Biochemist: How can a nanobody grip a surface that mixes exposed hydrophobic side chains with both acidic and basic ones? That is the problem posed by this site on a bacterial sulfurtransferase of the TusA family.

The target sequence is: MTGKTAFDREVDCYGLWCPMPIVKASEEMTRMEAGSVLKIISTDSAAEEDFRAWSRKTGNAFLECTRDGELLEIYIRKGA

The starting nanobody is: QVKLQQSGGGLVQPGGSLRLSCAASESVEDFLFEGWYRQAPGNQRELVATISESGTPSYADSVKGRFTISRDNAKNTVYLQMNNLEPGDTAVYYCNLIGPALPGGLRWYWGQGTQVTVSS

Co-folded model of the target and the binder:
Amino acid sequence: MTGKTAFDREVDCYGLWCPMPIVKASEEMTRMEAGSVLKIISTDSAAEEDFRAWSRKTGNAFLECTRDGELLEIYIRKGA
Amino acid sequence: QVKLQQSGGGLVQPGGSLRLSCAASESVEDFLFEGWYRQAPGNQRELVATISESGTPSYADSVKGRFTISRDNAKNTVYLQMNNLEPGDTAVYYCNLIGPALPGGLRWYWGQGTQVTVSS
Repeated sequence: MTGKTAFDREVDCYGLWCPMPIVKASEEMTRMEAGSVLKIISTDSAAEEDFRAWSRKTGNAFLECTRDGELLEIYIRKGA
Repeated sequence: QVKLQQSGGGLVQPGGSLRLSCAASESVEDFLFEGWYRQAPGNQRELVATISESGTPSYADSVKGRFTISRDNAKNTVYLQMNNLEPGDTAVYYCNLIGPALPGGLRWYWGQGTQVTVSS
């Protein structure tokens, strides 16, 4: 792997706020195979907590969140 | 299925206040988001306020400082306190719960709607 977490699809949630980052990620997940990784780009400061809760309640795996100022890069593996 | 029963609403003069309630028929512990949307005649339904699983509220710019969303988990009820109401707030208000659907999906639940009318 390179220096960044590998992913299969990316969804851009720049500037969106609750609940829209989760809604968009959920839509993209319908097009993904189980075990694939979704990267989410978000500027909502609450997004990490929201995606951790979403992953826990939906059977997905929260892999990583990296932060650079306002920008969050969140990685989630789709469950079976 | 979860059923949402809304109450509150009605006719109020500008500057007045109303509190909307939305009671879920089942426990709301596993929901991801609760929120309020509104739809005025001739417009699309718009997001007004949401509260996350962790309890963090968010608001549309048009209602910030006047509306407060809150949740009482013991009563499975979500509230919208609307203060300093303006004629532009006139709409049908809908409560909404978003819950998980496995794997990785979402399930949407909507209340029946309640009319709020602000007129001088």

Structural biologist: Numbering runs sequentially along each chain, with no antibody scheme. All structures and outcomes here come from computation, and none from measurement.

Biochemist: What happens with L32→P in CDR1 and L102→F in CDR3?

Structural biologist: Predicted binding is weaker, and the variant's placement on the target is uncertain. Originally, L32 rests against target W54 and K57, and L102 against target T58. Without a reliable model, I can't say what replaces those contacts or which change matters.

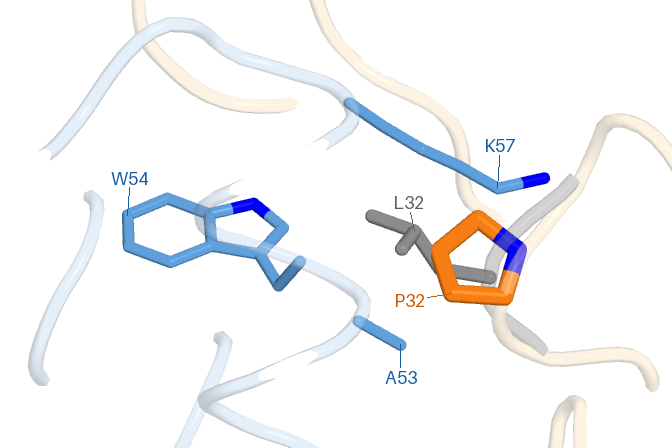
L32→P near target A53, W54 and K57, with the old side chain gray, the new one orange and target residues blue. In every panel, a dashed line is a polar contact in that particular model; the description keeps to bonds found in a majority of the models.

Biochemist: And T56→R in CDR2?

Structural biologist: Predicted binding is stronger, so this becomes the working design. Threonine only grazes target E49, whereas arginine lies against target A46 and forms salt bridges with E49 and D50. A long, positive side chain seems to suit this acidic patch, even though binder E29 loses its backbone hydrogen bond to target K57.

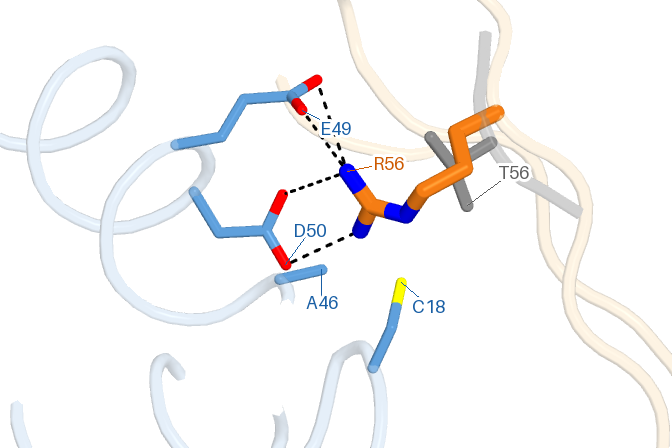
T56→R with target C18, A46, E49 and D50.

Biochemist: What about F33→Y in CDR1 with P103→Y in CDR3?

Structural biologist: The pair weakens predicted binding. Y33 keeps phenylalanine's contacts with target C18, P19, I22 and D50, adding a hydrogen bond to D50. Y103 only brushes the target, where proline sat against its A80. Binder T50 also loses its hydrogen bond to the backbone of target C18. Either tyrosine could be responsible.

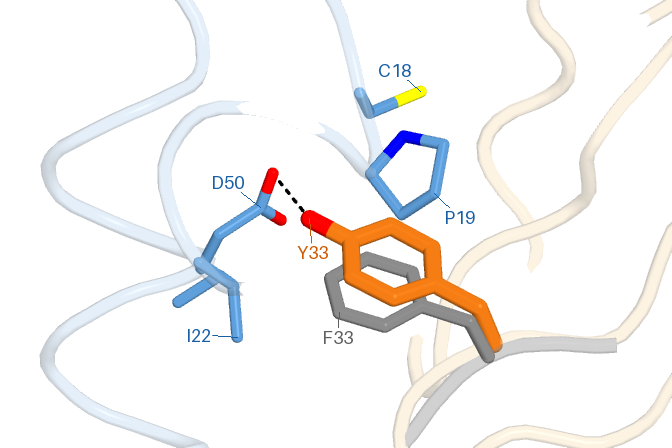
F33→Y with target C18, P19, I22 and D50.

Biochemist: Suppose we combine L32→D with W108→F in CDR3?

Structural biologist: Predicted binding is weaker. Aspartate forms a salt bridge with target K57 but gives up leucine's packing against A53, W54 and K57. F108 meets target V23, as tryptophan did, while binder E53 loses its salt bridge to target R56. Lost nonpolar contact may outweigh the new charge pair, though neither change is isolated.

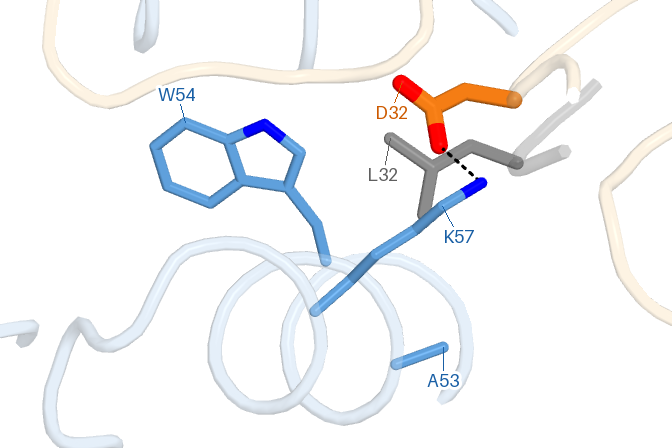
L32→D with target A53, W54 and K57.

Biochemist: Does E29→D in CDR1 matter?

Structural biologist: Predicted binding is essentially unchanged. Both acids only skim target K57, so shortening the side chain has little to disturb.

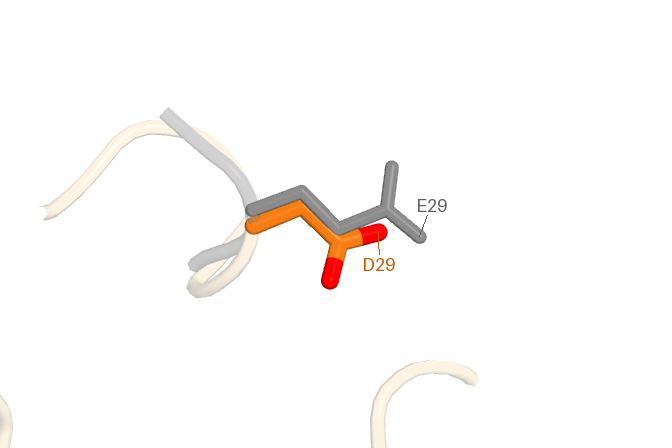
E29→D, with no target residue close enough to draw.

Biochemist: How about S52→R in CDR2 with P103→A?

Structural biologist: This variant has stronger predicted binding and becomes the working design. Serine hardly reached target E49 and D50; arginine lies against both and C18, forming a salt bridge with D50. Binder R56 gives up its own bridge to D50 and hydrogen-bonds to target S45. A103 loses proline's contact with target A80. R52 is the plausible contributor, but the changes come together.

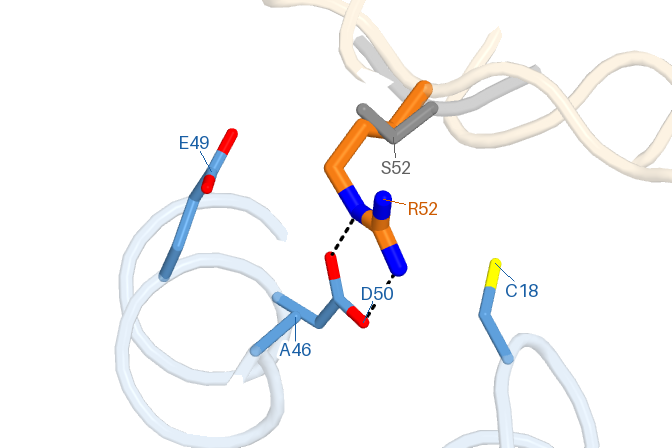
S52→R with target C18, A46, E49 and D50.

Biochemist: What do S58→V in CDR2 and L106→I in CDR3 do?

Structural biologist: Predicted binding stays about level, and neither is kept. Valine sits against target W17, like serine. Isoleucine retains target V23 and S26 but loses I22. Elsewhere, gains and losses may cancel: binder R52 gains a salt bridge to target D44, while binder L47 leaves target P19.

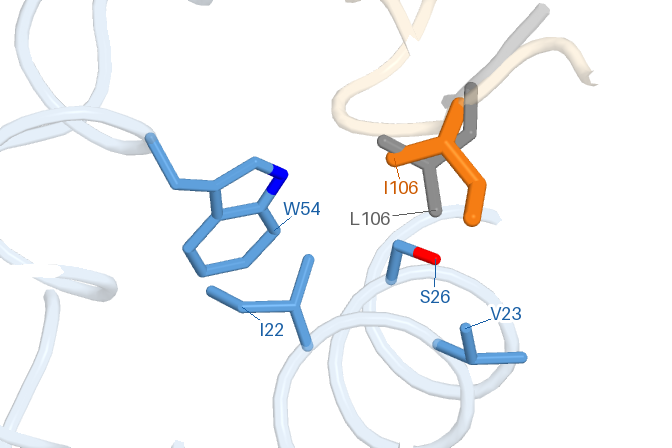
L106→I with target I22, V23, S26 and W54.

Biochemist: And E34→M in CDR1 with G99→M in CDR3?

Structural biologist: They strengthen predicted binding, and both enter the working design. Neither position touches the target consistently, before or after, and some contacts elsewhere disappear, so the contacts don't explain the gain. The methionines might help support the binder's loops, but that is conjecture.

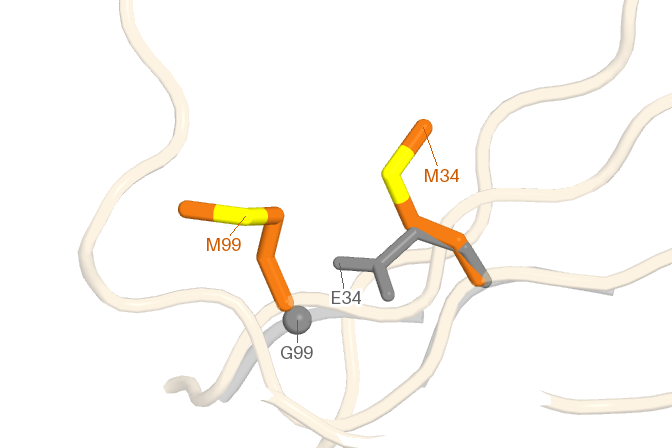
E34→M and G99→M, with no target residue close enough to draw.

Biochemist: What comes of T50→F in CDR2 with G105→A in CDR3?

Structural biologist: There is little change in predicted binding, so the working design stands. Phenylalanine extends threonine's contact with target C18 to P19. Alanine, like glycine, only grazes target S26 and T58, although binder A103 gains a backbone hydrogen bond with T58.

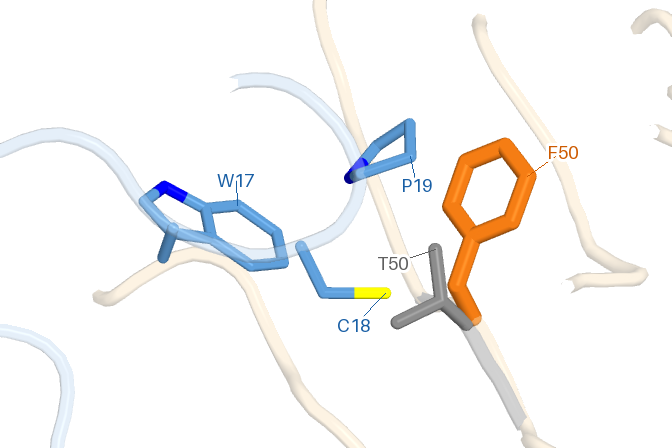
T50→F with target W17, C18 and P19.

Biochemist: And T50→F with P57→T, also in CDR2?

Structural biologist: Predicted binding is about the same. The ring again reaches target C18 and P19, while binder position 57 has no lasting target contact as either residue.

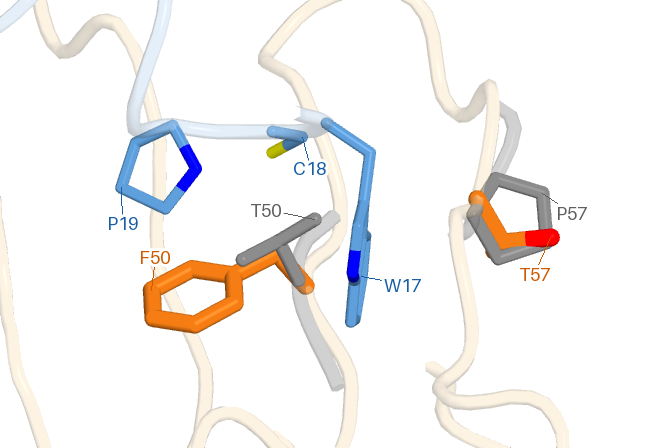
T50→F and P57→T with target W17, C18 and P19.

Biochemist: What about V28→I in CDR1 with G105→A?

Structural biologist: These leave predicted binding much as it was. Neither valine nor isoleucine engages the target steadily, and A105 stays at the fringe. The backbone bond between binder A103 and target T58 reappears without evident benefit.

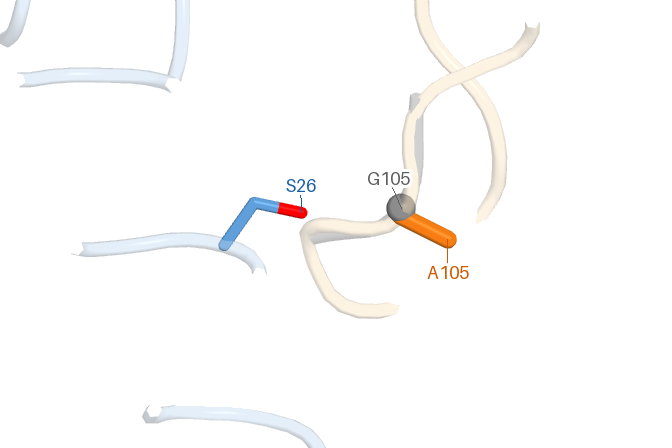
G105→A with target S26.

Biochemist: Suppose we make R52→S with G104→K in CDR3?

Structural biologist: Predicted binding is much weaker. Serine loses arginine's packing against target C18 and D50 and its salt bridge, although binder R56 bridges to D50 again. G104 made backbone hydrogen bonds to target S26 and W54; lysine loses them and merely brushes target T30. Glycine may let the loop approach closely, but both changes could contribute.

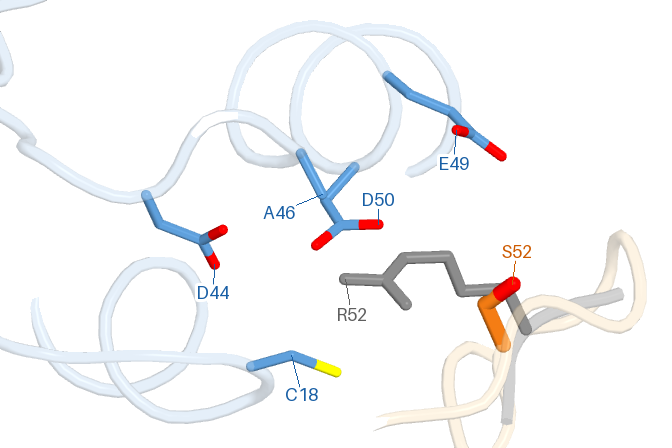
R52→S with target C18, D44, A46, E49 and D50.

Biochemist: What does T50→F do alone?

Structural biologist: It makes no appreciable difference to predicted binding. The ring adds target P19 to the existing C18 contact, so a larger contact area is not automatically a gain.

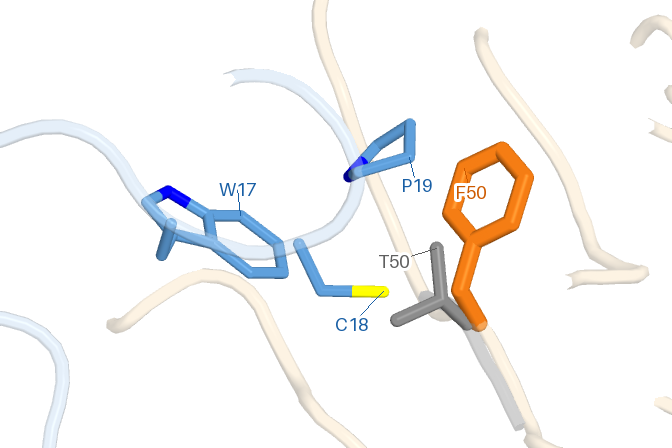
T50→F with target W17, C18 and P19.

Biochemist: How about G105→T with L106→W?

Structural biologist: The variant is predicted to bind far more weakly. Tryptophan touches and hydrogen-bonds to target S26 but loses leucine's hydrophobic partners, I22 and V23. Position 105 shifts from grazing target S26 and T58 to grazing T30. The added bulk may push the loop away from the helix.

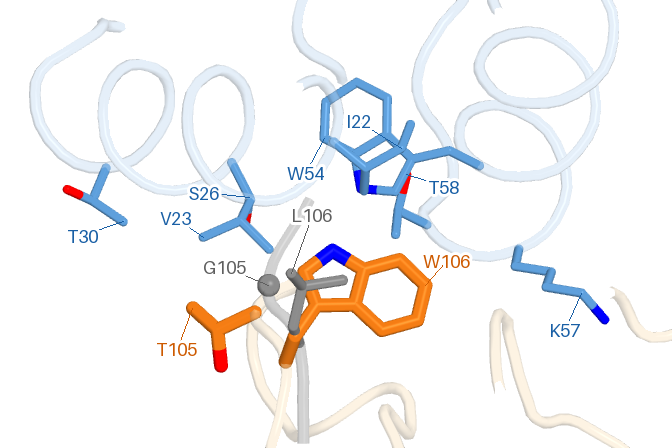
L106→W and G105→T with target I22, V23, S26, T30, W54, K57 and T58.

Biochemist: And G105→A by itself?

Structural biologist: Predicted binding holds steady. Contact with target S26 and T58 remains slight, and binder A103 again gains its backbone bond to T58. A methyl group seems tolerated here.

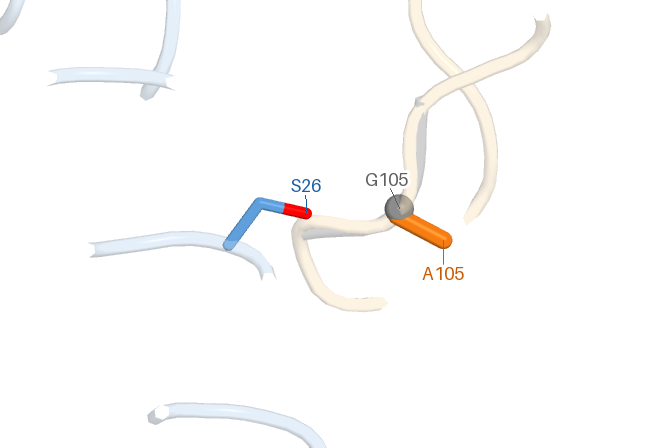
G105→A with target S26.

Biochemist: What happens with R56→Q and L106→P?

Structural biologist: Predicted binding becomes much weaker. Neutral glutamine loses the salt bridge to target E49 and hardly touches A46. Proline keeps target S26 but loses I22 and V23. Hydrogen bonds from binder S54 to target E49 and from binder G104 to target S26 also vanish. Both regions suffer, so I can't apportion the cost.

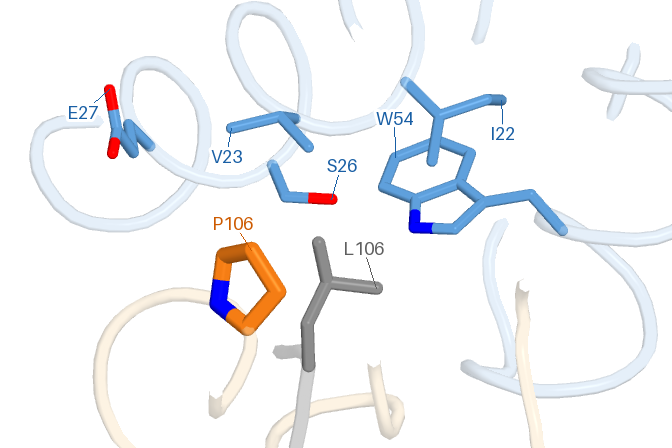
L106→P with target I22, V23, S26, E27 and W54.

Biochemist: And S58→N with G105→L?

Structural biologist: Weaker binding is predicted. Asparagine keeps serine's contact with target W17 and adds C18, while leucine only skims target S26, T30 and T58. These contacts offer no clear explanation, though leucine might strain a loop that accepts glycine or alanine.

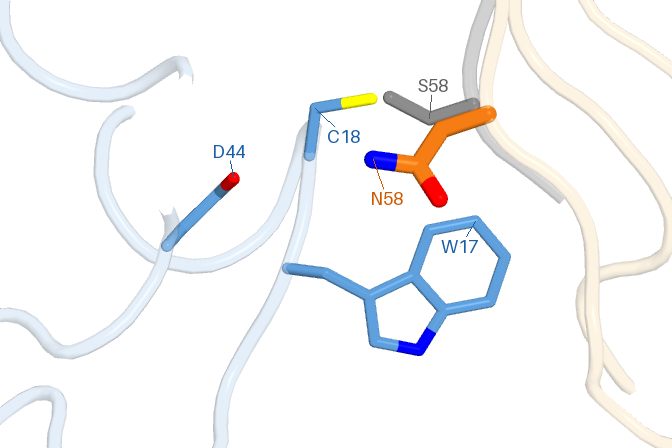
S58→N with target W17, C18 and D44.

Biochemist: What about L102→Y?

Structural biologist: Predicted binding barely moves, and the change is not kept. Leucine has no steady partner in the working design. Tyrosine rests against target A80 and hydrogen-bonds to its backbone, but this chain end may be too mobile to offer much.

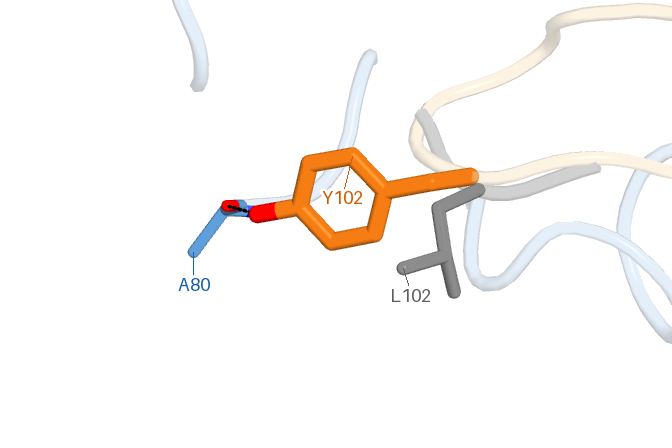
L102→Y with target A80.

Biochemist: Which design is best overall?

Structural biologist: The working design carrying E34→M, S52→R, T56→R, G99→M and P103→A. Its predicted binding is much stronger than the starting nanobody's, and its interface is modelled with confidence.

Its sequence is: QVKLQQSGGGLVQPGGSLRLSCAASESVEDFLFMGWYRQAPGNQRELVATIRESGRPSYADSVKGRFTISRDNAKNTVYLQMNNLEPGDTAVYYCNLIMPALAGGLRWYWGQGTQVTVSS

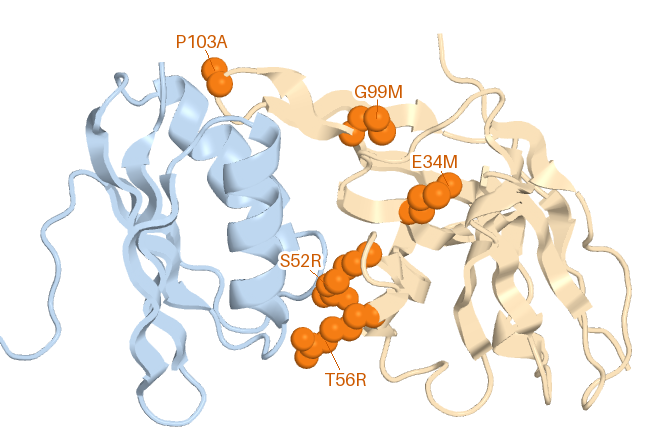
The final complex, with the target pale blue, the binder pale orange and side chains that differ from the start as orange spheres.

Biochemist: So what does this target want from a binder?

Structural biologist: The predictions favor long, positive side chains facing its acidic patch: binder R56 against target E49 and R52 against D50. R56 has the clearest support, since it helps when introduced alone. Nearby, binder S54 hydrogen-bonds to target E49, and binder E53 pairs with target K57.

Nonpolar side chains carry much of the remaining interface. Binder F33 covers target C18, P19 and I22, L32 meets W54 and K57, and L47 meets W17 and P19. In CDR3, the predictions favor leucine or isoleucine at 106 against the target's V23 helix, glycine at 104 for close backbone bonding, and glycine or alanine at 105. The methionines at 34 and 99 are favored as a pair, for reasons unknown.

The changes to avoid, on evidence from paired changes only, are proline or aspartate at binder position 32, loss of either arginine, bulk at 104 or 105, and proline or tryptophan at 106. Added contacts from an aromatic ring at 50 or 102 bring no predicted gain.